A glutamate on a helical turn stood out in a site built mostly of strands, on the ferredoxin subunit of a non-heme iron oxygenase from Anaerolineae. An 85-residue minibinder was modelled with its first two helices against this site. All structures and binding outcomes here were computed, and none was measured.

Target sequence: MAKQFVTFCNVDEIAPGQREVFDLDRLSVLVLNVEGQFFAVENMCSHEEYELAEGEVMGCCTLECPKHGATFDMRSGEALTAPAYQPIQVFRTRVVDGELQVELDI

Starting binder: QREREARERDEDLAASEERLLNLIVQAKIIYRHYRRKRTAQRRRLLRRIARELLEAIERSRNPELRREAQQVLERMEEEQEEDQQ

Computed backbone of the complex, before any changes:
């Protein structure tokens, strides 16, 4: 049960204001670049089985589910507004040698 | 002395298996991302990870992990061949 950083892409793949979806075996991860800061979150709203990939970013750090408007803190995963009550999973990110890395349990 | 050498060998094997597992996970992510959009930048990363995966396979003594890694490597090679068609 060790957490390790795993390379997802070259950092240039995700310019400020852009995002990318990455598929793992049992999880889809959404990575966002918000004004130079990277966030990595589970690409699934905790309220319903709906992807967050098309969700709006509000302020510095809030992601809105496009289906029912539930919002989440991209830093902590915490559900901020109804109808979501459960957090979404979030992951630490870093940039090393021009590569975007995300910390996973593997 | 003999127990110490056995312990060090077990630790070396565990480290090798951990690295191979990490590379398998990384390779799957990279090739799936390449499949979504086949750019030169994504292909260069795919090639680098494939080379690292191959090297890790050669160093591993775990036949199940080697088999899984080789299957992933074959998938990565197939994706690159499709680009040249």
């Amino acid at each position: 049960m060790a957490k390790q950083f795993v390379t997802f892409c070259n950092v240039d793949e995700i310019a400020p204001g852009q995002r990318e979806v990455f598929d793992l075996d049992r999880l889809s991860v959404l990575v966002l670049n918000v004004e130079g800061q990277f966030f990595a979150v589970e690409n699934m709203c905790s309220h319903e089985e709906y992807e967050l990939a098309e969700g709006e970013v509000m302020g510095c750090c809030t992601l809105e589910c496009p289906k029912h408007g539930a919002t989440f803190d991209m830093r902590s995963g915490e559900a901020l507004t109804a109808p979501a009550y459960q957090p979404i999973q979030v992951f630490r990110t870093r940039v090393v040698d021009g590569e975007l890395q995300v910390e996973l349990d593997i | 002395q003999r127990e110490r050498e056995a312990r060090e060998r077990d630790e070396d094997l565990a480290a090798s298996e951990e690295r191979l597992l990490n590379l398998i996970v990384q390779a799957k992510i990279i090739y799936r991302h390449y499949r979504r959009k086949r750019t030169a930048q994504r292909r260069r990363l795919l090639r680098r990870i494939a080379r690292e995966l191959l090297e890790a396979i050669e160093r591993s003594r775990n036949p199940e992990l080697r088999r899984e890694a080789q299957q992933v490597l074959e998938r990565m090679e197939e994706e690159q061949e499709e680009d040249q068609q």

Each mutant was made from, and compared with, the current lead, the best design up to that point. Replacements always belonged to the binder, and the residues they touched to the target.

The first mutant, His33Arg, changed a helix 1 histidine that rested against target Glu13 and Phe22 and hydrogen-bonded to Glu20. Predicted affinity increased, and this became the current lead. The arginine lay against Cys9 and Phe22 and formed salt bridges with Glu13 and Glu20, suggesting that a long, positive side chain suited this acidic patch.

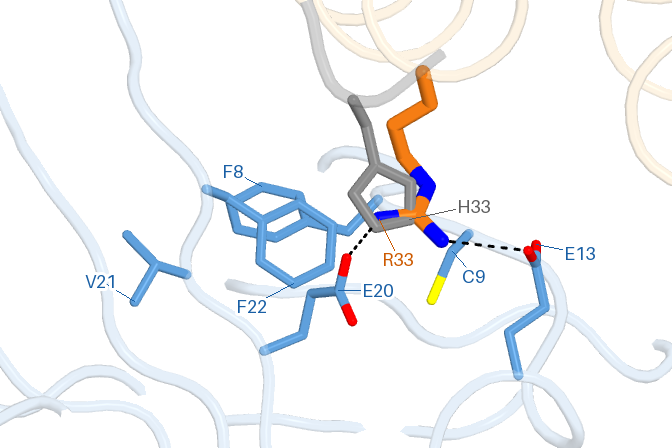
His33Arg near target Glu13, Glu20 and Phe22, with the old side chain gray, the new one orange and target residues blue. Throughout, dashed lines are the polar contacts of just the one model drawn; the text goes by what most predictions agree on, which may be fewer bonds.

Gln41Thr, on helix 2, replaced a glutamine that touched target Asn10 and Glu13 and hydrogen-bonded to Asp12. The prediction hardly moved, and the current lead stayed. Threonine reached only Asn10, so the other contacts probably contributed little.

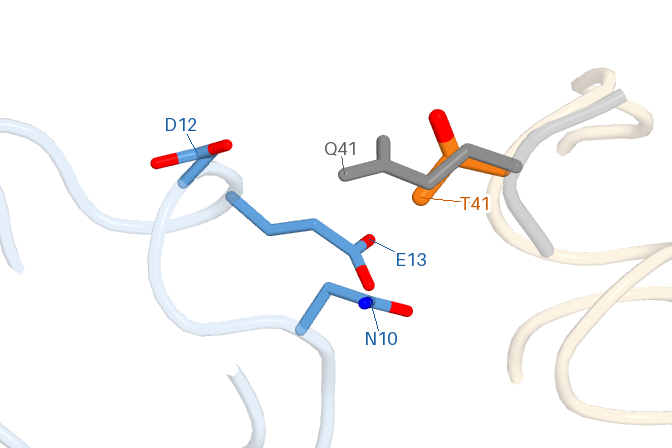
Gln41Thr beside target Asn10, Asp12 and Glu13.

Lys28Arg+Gln41Asn+Arg42Glu altered that glutamine again, along with binder Lys28 and Arg42, which formed salt bridges with target Asp25 and Glu13, respectively. It came out level and was not kept. Both bridges disappeared and Glu42 sat near the like-charged Glu13, but Asn41 and Glu42 hydrogen-bonded to target Asn10, which may have compensated.

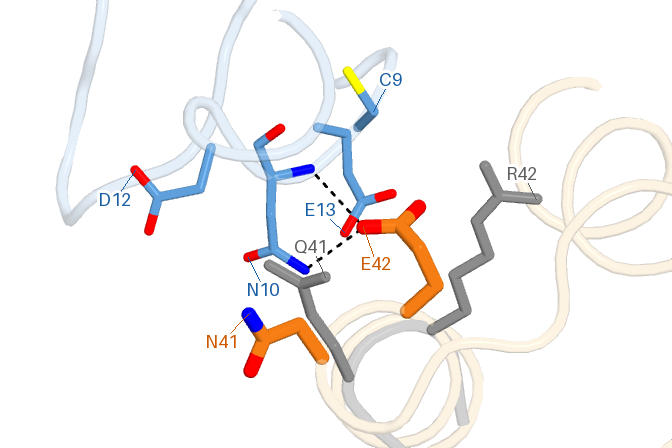
Arg42Glu and Gln41Asn with target Cys9, Asn10, Asp12 and Glu13.

Ile24Leu+Ile30Val+Arg32Lys lay along helix 1. Binder Ile24 had no steady partner, Ile30 grazed target Thr7, Phe8 and Cys9, and Arg32 bonded to the Asp23 backbone and paired with Asp25. The calculation favored this mutant, making it the current lead. Leu24 stayed off the target, Val30 grazed Phe8, and Lys32 kept only the backbone hydrogen bond, while binder Leu45 gained contact with target Glu99. These contacts did not readily explain the gain.

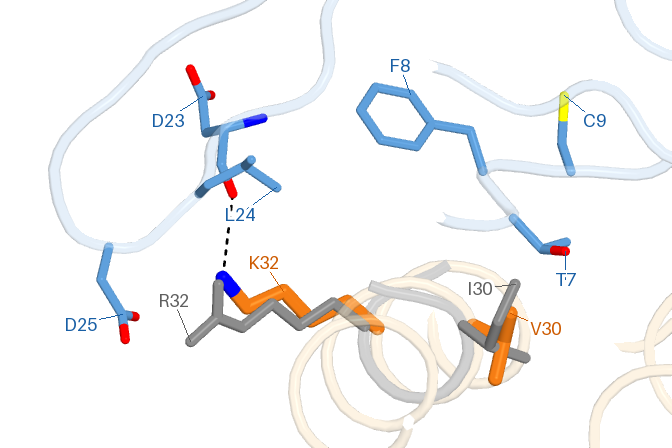
Arg32Lys and Ile30Val near target Phe8, Asp23 and Asp25.

Gln1Ser+Gln41Ser+Pro63Arg changed two positions away from the interface and the glutamine touching target Asn10 and Asp12. Predicted affinity was about the same, leaving the current lead in place. Ser41 hydrogen-bonded to Asn10, another sign that this position accepted various small polar groups.

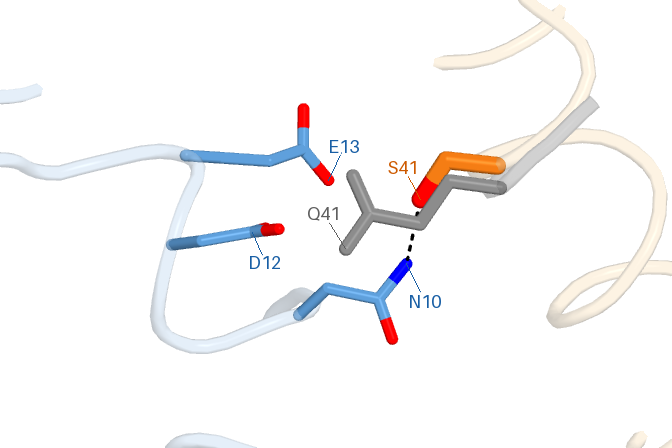
Gln41Ser next to target Asn10, Asp12 and Glu13.

In Glu18Met+Arg33Ile+Gln41His, the outgoing glutamate had brushed target Gln4, the arginine had bridged Glu13 and Glu20, and the glutamine had bonded to Asp12. The mutant came out behind in the prediction and was dropped. The binder shifted, with Ile33 against target Phe8, Phe22 and Leu24, His41 against Asn10 and Glu13, and Met18 without a steady partner. Binder Asn22 also lost its hydrogen bonds. Removing the charge at position 33 may have released an anchor.

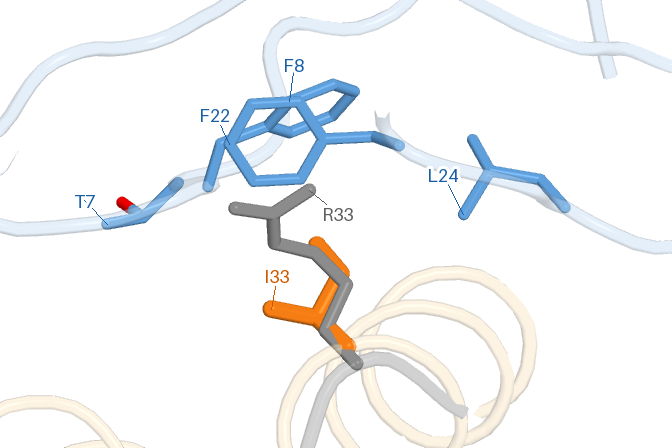
Arg33Ile near target Phe8, Phe22 and Leu24, with the old binder laid onto the new pose.

Glu18Gln+Val25Leu+Arg33Lys revisited two of those positions and changed a valine resting on target Val6 and Ile106. The calculation showed no clear preference, so the current lead remained. Gln18 touched Gln4 and bonded to the Ile106 backbone, while Leu25 touched only Val6. Lys33 preserved the bridges to Glu13 and Glu20, consistent with charge mattering more there than arginine's particular shape.

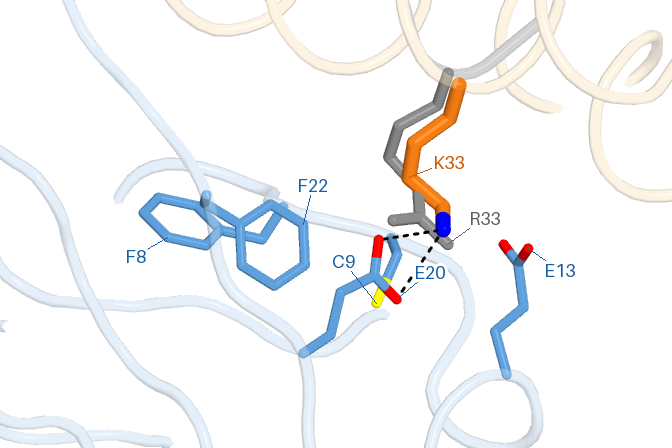
Arg33Lys among target Cys9, Glu13, Glu20 and Phe22.

Gln26Asn+Lys28Arg+Arg42Gln shortened a glutamine that lay on target Val6 and hydrogen-bonded to Thr7, and replaced the partners of target Asp25 and Glu13. Predicted affinity decreased sharply, and the mutant was set aside. Asn26 bonded to the Thr7 backbone, Arg28 scarcely reached Asp25, and Gln42 offered Glu13 a hydrogen bond. Since losing both salt bridges had been tolerated earlier, the cause may have been the shorter residue 26 or the absence of compensating bonds.

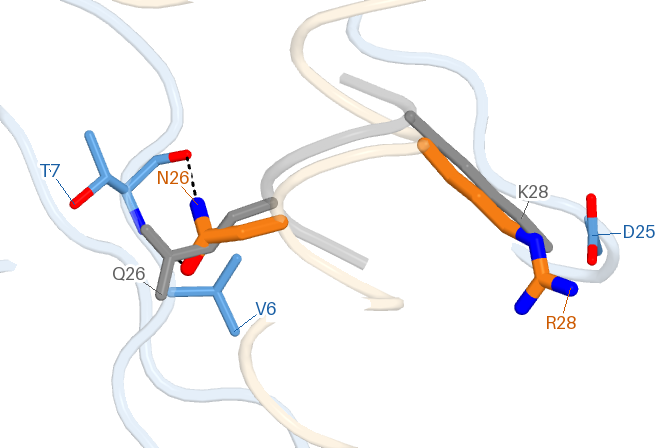
Gln26Asn and Lys28Arg with target Val6, Thr7 and Asp25.

Arg33Leu+Gln41Asn+Arg48Glu replaced the arginine between target Glu13 and Glu20, the glutamine at Asp12, and a helix 2 arginine paired with Glu99. It was strongly disfavored by the calculation and discarded. The binder could not be placed reliably, so its contacts were unknown. Losing positive charge and adding an acid plausibly suited this acidic surface poorly.

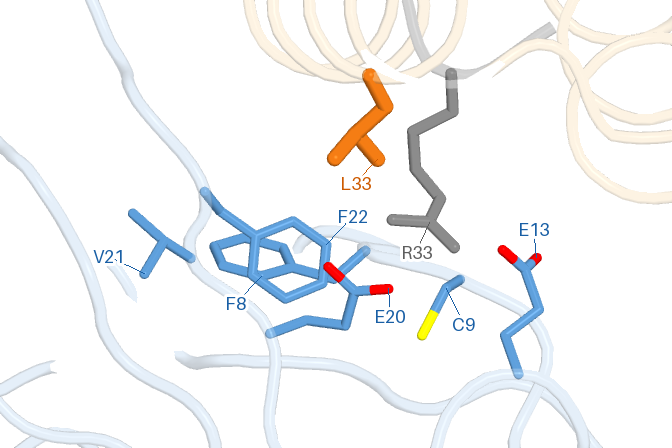
Arg33Leu with target Glu13, Glu20 and Phe22.

Gln1Ser alone changed the binder's first residue, which had no steady target contact. Predicted affinity was essentially unchanged, and the current lead stood. The serine likewise stayed clear of the target.

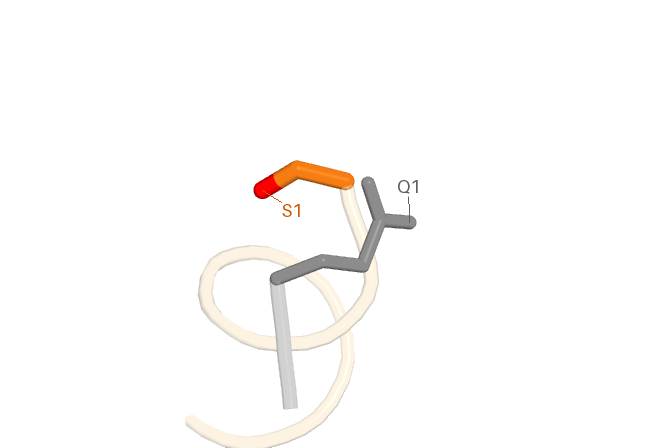
Gln1Ser, with no target residue close enough to be drawn.

Val25Gly+Arg42Glu+Leu45Phe altered the valine on target Val6 and Ile106, the arginine at Glu13, and a helix 2 leucine nestled against Thr7, Cys9 and Glu99. It was predicted to destabilize the complex greatly and was not retained. No dependable arrangement emerged. Glycine removes packing and weakens helices, and phenylalanine may have been too bulky. Arg42Glu had been tolerated in other company.

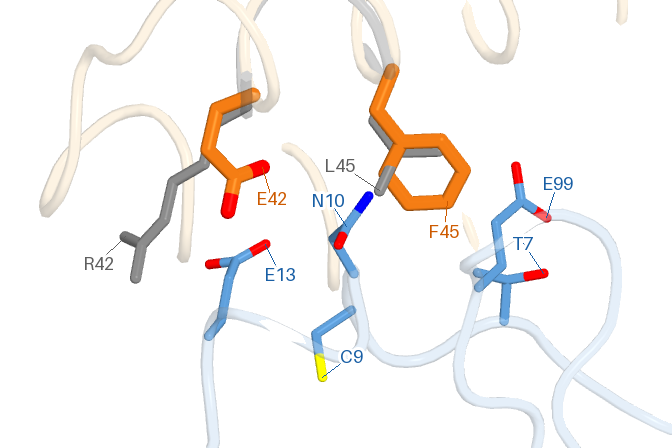
Leu45Phe and Arg42Glu near target Thr7, Cys9, Glu13 and Glu99.

Glu17Ala+Glu18Leu+Val25Ile changed a glutamate with no steady partner, its neighbour that brushed target Gln4, and the valine on Val6 and Ile106. It was expected to enhance affinity and became the current lead. Leu18 settled against target Ala2, Gln4 and Ile106, Ile25 kept the valine's partners, and binder Leu21 now reached Ile106 too. A broader nonpolar patch where the target's two ends met was the likely reason, although no replacement was tested alone.

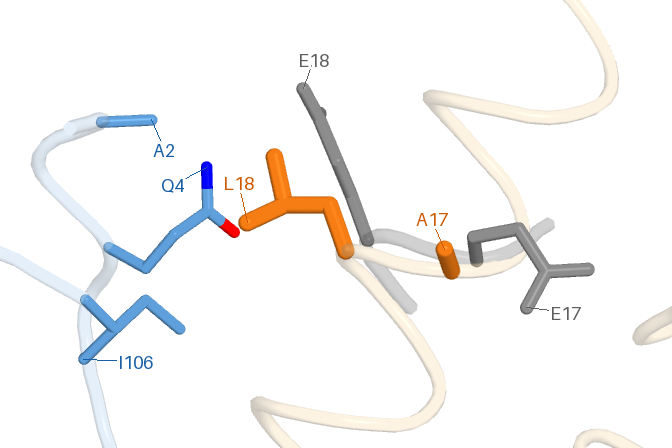
Glu18Leu and Glu17Ala with target Ala2, Gln4 and Ile106.

Leu21Met+Arg33Phe+Arg42His replaced a leucine on target Ile106 and both arginines paired with Glu13. It came out far behind in the prediction and was dropped. Phe33 and His42 touched the target without forming salt bridges, while Met21 and binder Leu18 lost contact. New hydrogen bonds from binder Arg36, Lys37 and Thr39 apparently could not offset the lost charge pairing and packing.

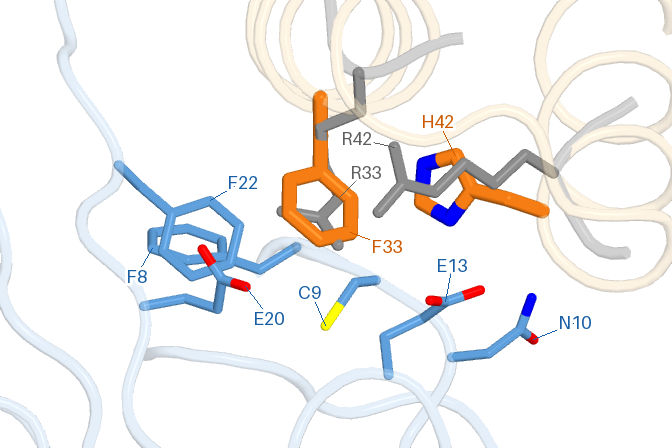
Arg33Phe and Arg42His near target Cys9, Glu13, Glu20 and Phe22.

Asn22Tyr+Gln41Arg+Arg48Asn changed a helix 1 asparagine that hydrogen-bonded to target Gln4 and the Phe5 backbone, plus the partners of Asp12 and Glu99. Predicted affinity fell steeply, so the current lead was kept. Tyr22 lay on Val6 and Ile106 without those bonds, Asn48 had no steady contact, and binder Gln26 lost its bond to Thr7. Together these losses probably outweighed a new bridge from Arg41 to target Glu13.

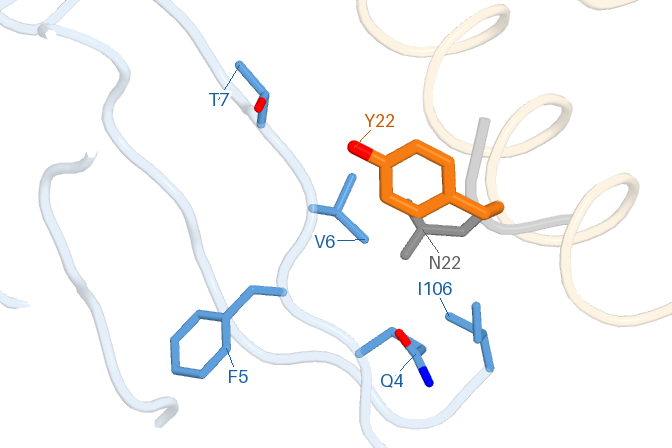
Asn22Tyr alongside target Gln4, Phe5, Val6 and Ile106.

Leu18Ile+Ile25Lys+Arg42Asn replaced two nonpolar residues around target Ile106 and an arginine at Glu13. The calculation heavily disfavored it, and it was not carried forward. No trustworthy placement was found, but putting a charged lysine against target Val6 and Ile106 was a plausible cost.

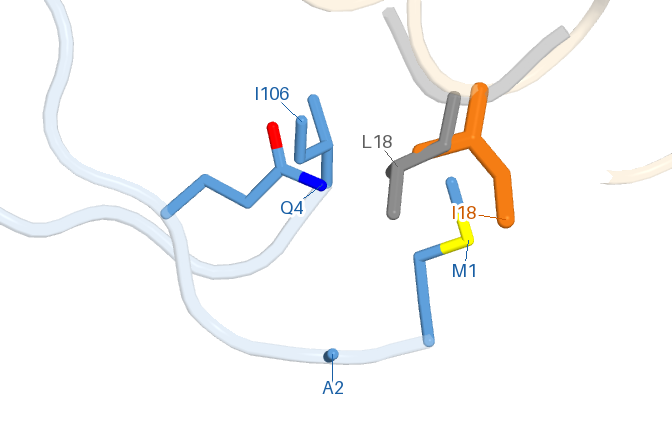
Leu18Ile with target Met1, Ala2, Gln4 and Ile106.

Leu18Glu+Arg42Val+Leu45Ala changed the leucine on target Ala2, Gln4 and Ile106, the same arginine, and the leucine on Thr7, Cys9 and Glu99. It was expected to reduce affinity greatly and was discarded. Glu18 and Val42 only skimmed the target, Ala45 made no steady contact, and binder Gln26 let go of Thr7. Lost packing on both helices probably contributed.

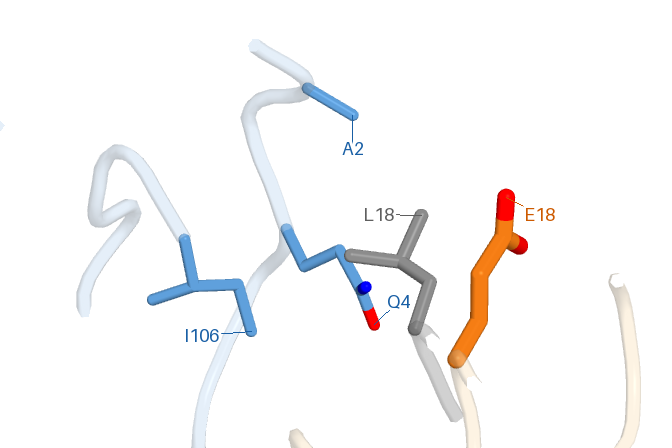
Leu18Glu near target Ala2, Gln4 and Ile106.

The best design overall carried Glu17Ala+Glu18Leu+Ile24Leu+Val25Ile+Ile30Val+Arg32Lys+His33Arg. It came out far ahead of the start in the prediction, with a confidently modelled interface.

Final binder: QREREARERDEDLAASALRLLNLLIQAKIVYKRYRRKRTAQRRRLLRRIARELLEAIERSRNPELRREAQQVLERMEEEQEEDQQ

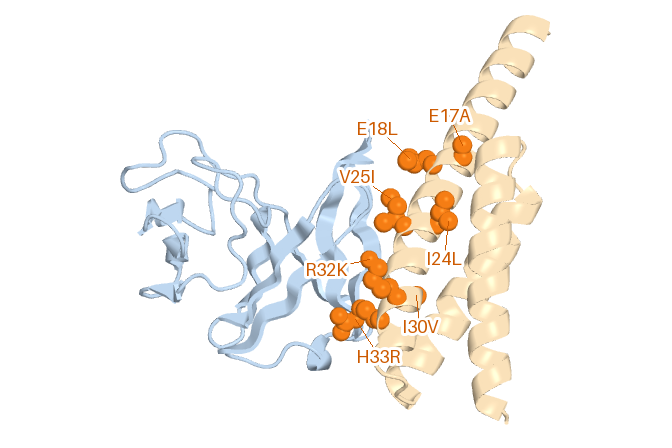
The whole final complex, with the target pale blue, the binder pale orange and side chains that differ from the start as orange spheres.

The predictions favored a binder that combined nonpolar packing with well-placed positive charge. On helix 1, this meant Leu18, Leu21 and a branched Ile25 around target Ile106, and Ile29 against target Phe8, Phe22 and Leu24. Between these, the amides of binder Asn22 and Gln26 hydrogen-bonded along the target strand from Gln4 to Thr7. The clearest single preference was for a long, positive side chain at binder position 33, facing target Glu13 and Glu20. On helix 2, Leu45 covered target Thr7 and Cys9, while Arg42 and Arg48 paired with target Glu13 and Glu99.

Small polar residues were tolerated at binder position 41, and the bridges from positions 28 and 42 were dispensable in one combination. The predictions disfavored mutants with a nonpolar residue at 33, glycine or lysine at 25, tyrosine at 22, asparagine at 26, alanine or phenylalanine at 45, or no arginine at 48. Each of these came with other replacements, so their individual costs remained uncertain.